The target is a bacterial DUF5615 domain-containing protein.

Target sequence: MGTLSTELAPHAERLSSQPRIYADANVPAGIVAHMRNGLRWDVLFVLEEDGLRRAADVKHYRLAQQLRRTLVTMDRDYLDDRRFPPDEGSGVLVINAPNEDQLILLLHRIDRVLFRAVAPVAEPAGLPLAGRKLQVHTDWERDET

Starting minibinder: HLVLRTLRIRVIVKNRAEAERLFKRYRKEYRHLLNPVFILEFTRDPKGRRVPTFIAIYDEPAQ

Every structure and effect described here comes from computational prediction rather than measurement.

The first round substitutes E to A at binder position 41, and the modelled interface deteriorates. E41, on the second strand, forms a salt bridge with the target's R132 and rests against L134. With alanine, the binder cannot be placed reliably. The lost charge pair and packing are plausible causes, and the starting design remains the current lead.

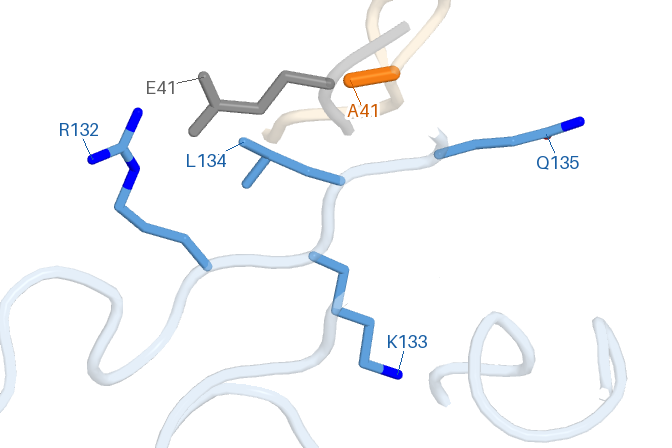
E to A at position 41, overlaid on the earlier pose near R132 and L134, with the old side chain gray, the new one orange and target residues blue. Dashes in these pictures mark polar contacts in a single prediction; the text counts only contacts that most of the models share.

The second round, E to Q at position 20 in the binder's helix, is computed to be favorable. Both side chains lie against the target's W140, so the contacts do not explain the gain, although a neutral amide may be easier to accommodate there than a carboxylate. Q20 is carried forward.

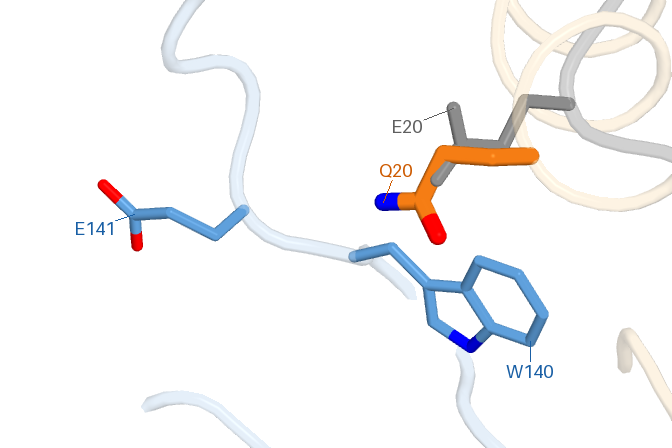
E to Q at position 20, with the target's W140 and E141.

With R to L at position 27, in the same helix, predicted affinity falls. In the current lead the arginine only grazes the target's D139 and W140, while leucine just brushes E141. A positive charge may suit this acidic stretch even without close pairing. R27 stays.

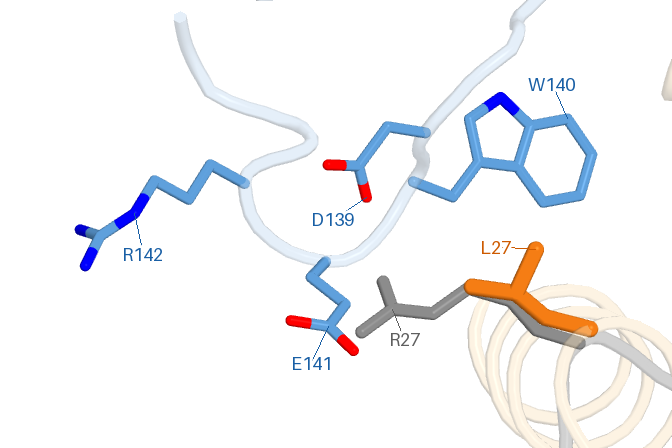
R to L at position 27, with target residues D139 to R142.

Next comes R to D at position 50 on the third strand, which underperforms in silico. R50 donates a hydrogen bond to the backbone of the target's L79, and both packs against D81 and forms a salt bridge with it. Aspartate gives up these interactions and puts a negative charge near D81, probably turning attraction into repulsion. The arginine is retained.

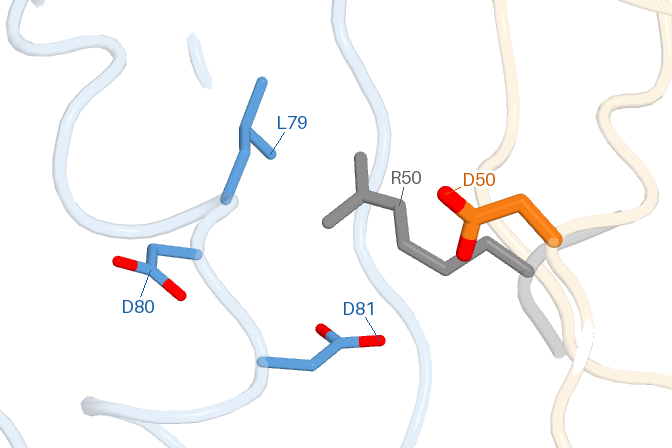
R to D at position 50, with the target's L79, D80 and D81.

The substitution of P to I at position 36, in the loop before the second strand, is computed to be unfavorable. The proline backbone accepts a hydrogen bond from the target's R109, whereas isoleucine makes no lasting contact. The binder's R10 also comes near the like-charged R132 of the target. A bulky, branched residue may disturb the loop's placement, and it is not adopted.

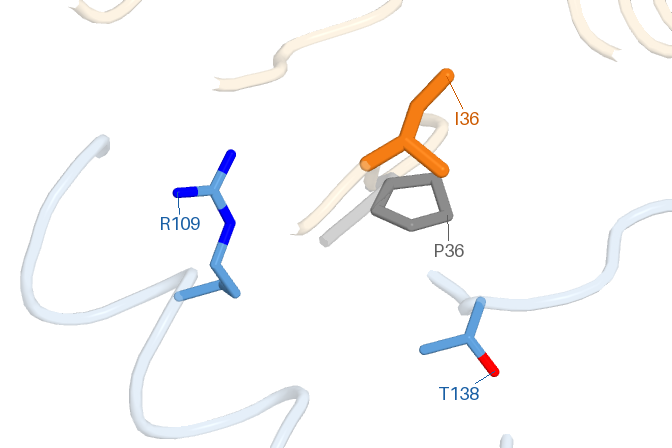
P to I at position 36, with the target's R109 and T138.

On changing F to Y at position 38 in the second strand, the modelled interface improves. Tyrosine preserves the backbone hydrogen bond with the target's H137 and adds packing against T138, while the binder's F54 comes to rest on W140. A ring with a polar tip may suit this partly polar surface. Y38 joins Q20 in the current lead.

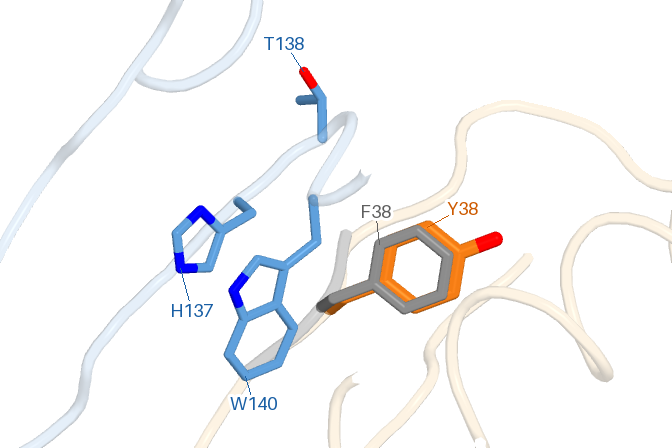
F to Y at position 38, with the target's H137, T138 and W140.

With P to A at position 52 on the third strand, predicted affinity rises sharply. Neither residue has a steady contact with the target, but the binder shifts its pose. Its L4 now packs against the target's V113, Q20 forms a hydrogen bond with Q135, and F23 lies against that same glutamine. The binder's R16 leaves the like-charged R76, at the cost of its hydrogen bond to Q135, and R8 loses one to the V113 backbone.

The effect appears indirect. Proline lacks an amide hydrogen and restricts the backbone, so alanine may permit a more regular strand that seats the binder differently. A52 is carried forward.

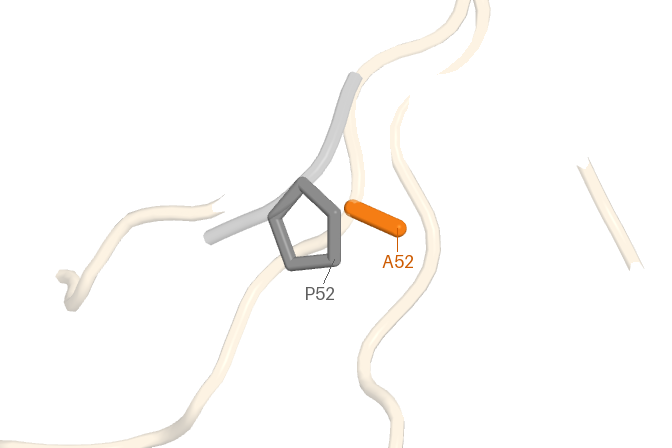
P to A at position 52, with no target residue near enough to be drawn.

The round testing K to R at position 28 in the helix leaves the modelled interface about as good as before. Lysine has no persistent partner, and arginine merely skims the target's E144. Exchanging one positive residue for another seems to matter little at this fringe, and K28 stays.

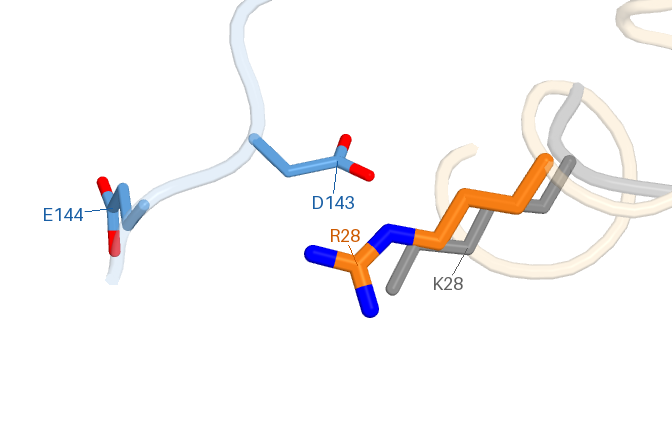
K to R at position 28, with the target's D143 and E144.

Substituting R to Q at position 31, in the loop after the helix, is computed to be neutral. The backbone of R31 forms a hydrogen bond with the target's R142, while glutamine holds no steady contact. That bond apparently contributes little by itself. The current lead is unchanged.

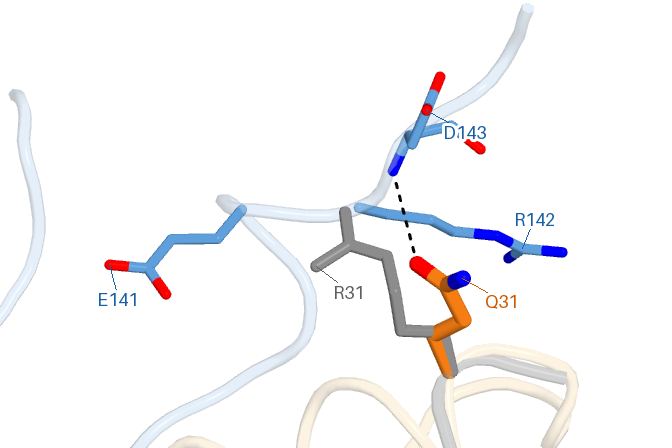
R to Q at position 31, with the target's E141, R142 and D143.

Farther along the loop, L to F at position 34 performs on a par with the current lead in silico. Neither side chain engages the target consistently, so the larger ring presumably buries little more surface, although the binder's R31 gains packing against the target's R142. Leucine is kept.

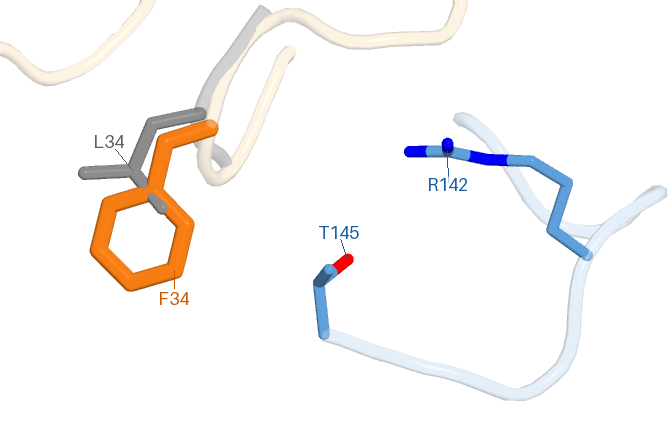
L to F at position 34, with the target's R142 and T145.

For V to H at position 37 on the second strand, predicted affinity falls. Valine nestles against R109 and V113 in a target helix. Histidine instead lies against L105, L106 and R109, hydrogen-bonds to the last, and shifts the pose. The binder's L4 moves from V113 to R109, the backbones of its N35 and I57 gain hydrogen bonds to R109, and P36 loses its contacts with R109 and D139.

The new bonds do not compensate, perhaps because a polar ring fits poorly where an aliphatic side chain meets V113. V37 remains.

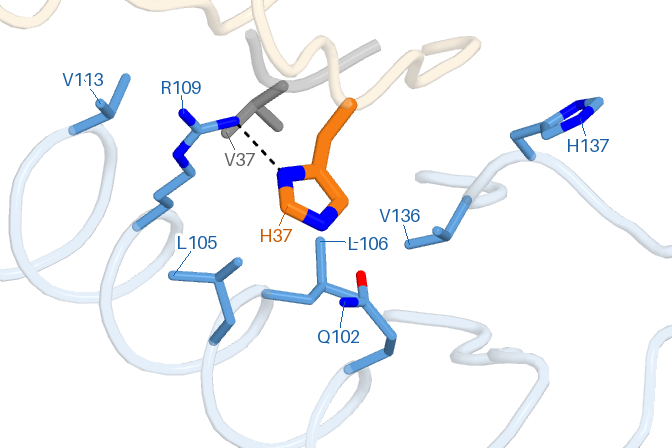
V to H at position 37, with target residues including L105, L106, R109 and V113.

With Y to L at position 38, predicted affinity holds roughly steady. In the current lead, tyrosine lies across the target's H137, T138 and D139. Leucine keeps the backbone hydrogen bond and packing with H137 alone, while the binder's R31 picks up contact with D139. An aromatic ring thus seems dispensable in this pose, though Y38 is retained.

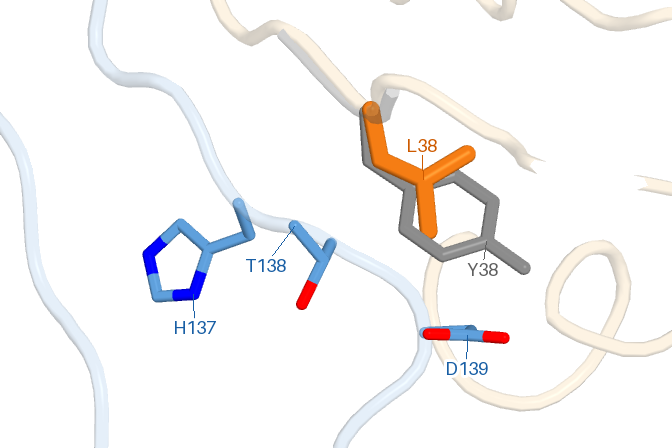
Y to L at position 38, with the target's H137, T138 and D139.

The substitution of R to L at position 31 makes no appreciable computed difference. Leucine keeps the loop's backbone hydrogen bond to the target's R142 and adds packing against D139 and R142, and the binder's Q20 gains contact with R76. Since charged, polar and nonpolar residues fare alike, this position appears permissive. R31 stays.

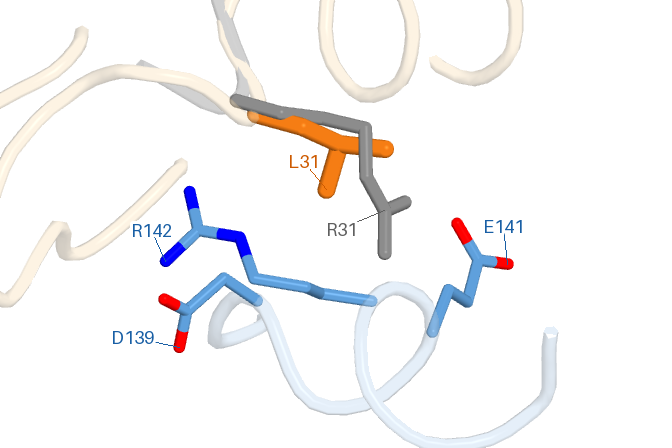
R to L at position 31, with the target's D139, E141 and R142.

Changing V to L at position 37 matches the current lead in silico. Leucine preserves valine's packing against the target's R109 and V113 and extends to I110 and L114. The site seems to accept either aliphatic side chain, but the wider contact brings no clear benefit, and valine is kept.

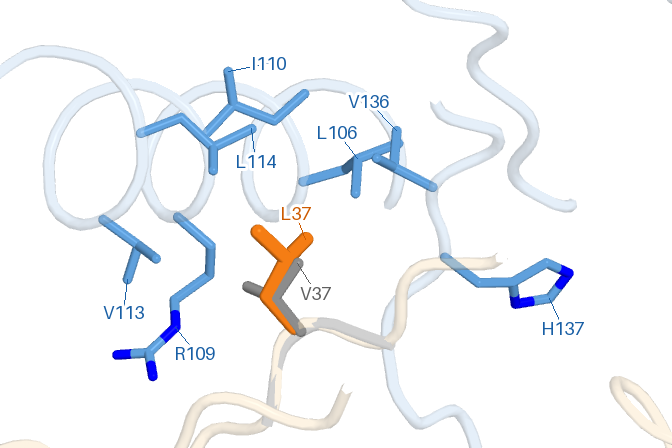
V to L at position 37, with target residues including R109, I110, V113 and L114.

With Y to D at position 38, the modelled interface deteriorates severely. Where tyrosine pairs with the backbone of the target's H137 and covers H137 through D139, aspartate leaves the binder without a dependable pose. Unlike phenylalanine, tyrosine and leucine, it offers little nonpolar surface, favors strands poorly and would bring a negative charge near D139. Any of these could contribute, and Y38 remains.

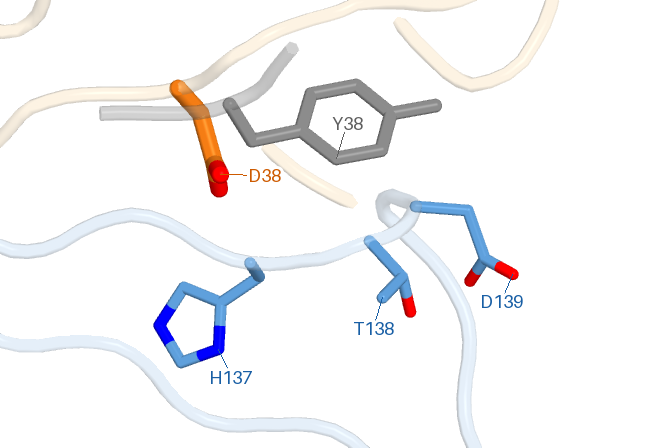
Y to D at position 38, with the target's H137, T138 and D139.

The substitution of P to A at position 36 is computed to have little effect. Alanine loses proline's packing against the target's D139 but preserves the backbone hydrogen bond to R109. Isoleucine, tested on an earlier lead, loses that bond, suggesting that a compact residue matters more here than the proline ring. P36 is retained.

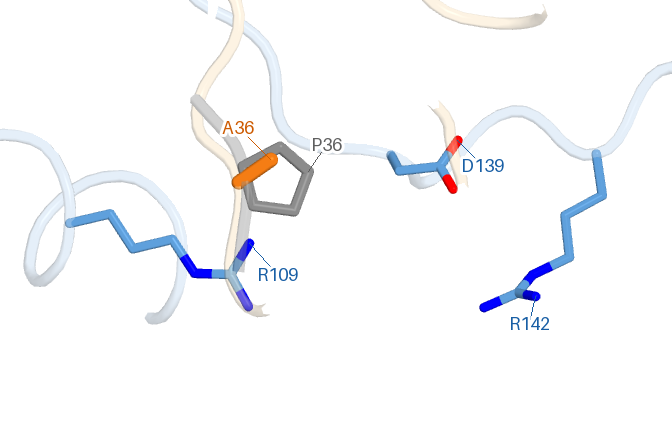
P to A at position 36, with the target's R109, D139 and R142.

The best design overall combines E to Q at position 20, F to Y at position 38 and P to A at position 52. It far outperforms the starting design in silico, and its interface is predicted with confidence.

Final minibinder: HLVLRTLRIRVIVKNRAEAQRLFKRYRKEYRHLLNPVYILEFTRDPKGRRVATFIAIYDEPAQ

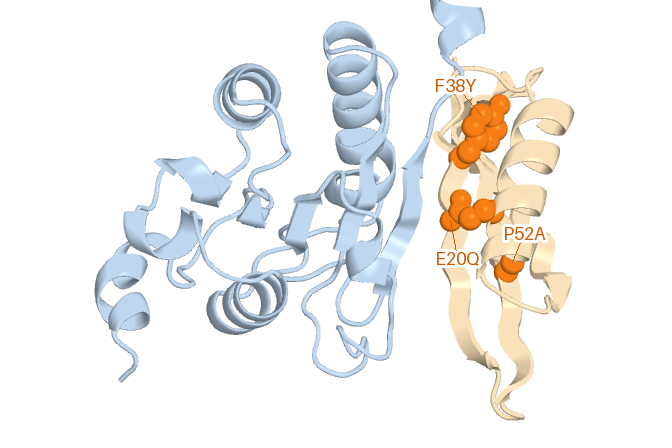
The final complex, with the target pale blue, the binder pale orange and the side chains that differ from the start as orange spheres.

The predictions favor a binder that lays a strand along the target's R132 to H137 strand, with binder positions 38 and 40 pairing through the backbone with H137 and Q135. Position 38 suits a sizeable uncharged residue such as tyrosine or leucine, and position 41 a glutamate that can reach R132. Position 37 suits valine or leucine against V113. The binder's L4 and I57 also cover V113, its I39 meets L134 and V136, and its D59 pairs with R112, though these positions are untested.

In the binder's helix, the predictions favor glutamine at 20, which ends up hydrogen-bonded to the target's R76 and Q135, and arginine at 27, which ends up against H137. They also favor a compact residue at 36 and, most markedly, alanine over proline at 52, away from the target. Positions 28, 31 and 34 tolerate the changes tried. The computed choices to avoid are aspartate at 38 above all, along with leucine at 27, isoleucine at 36, histidine at 37, alanine at 41 and, at least in the earlier pose facing the target's D81, aspartate at 50.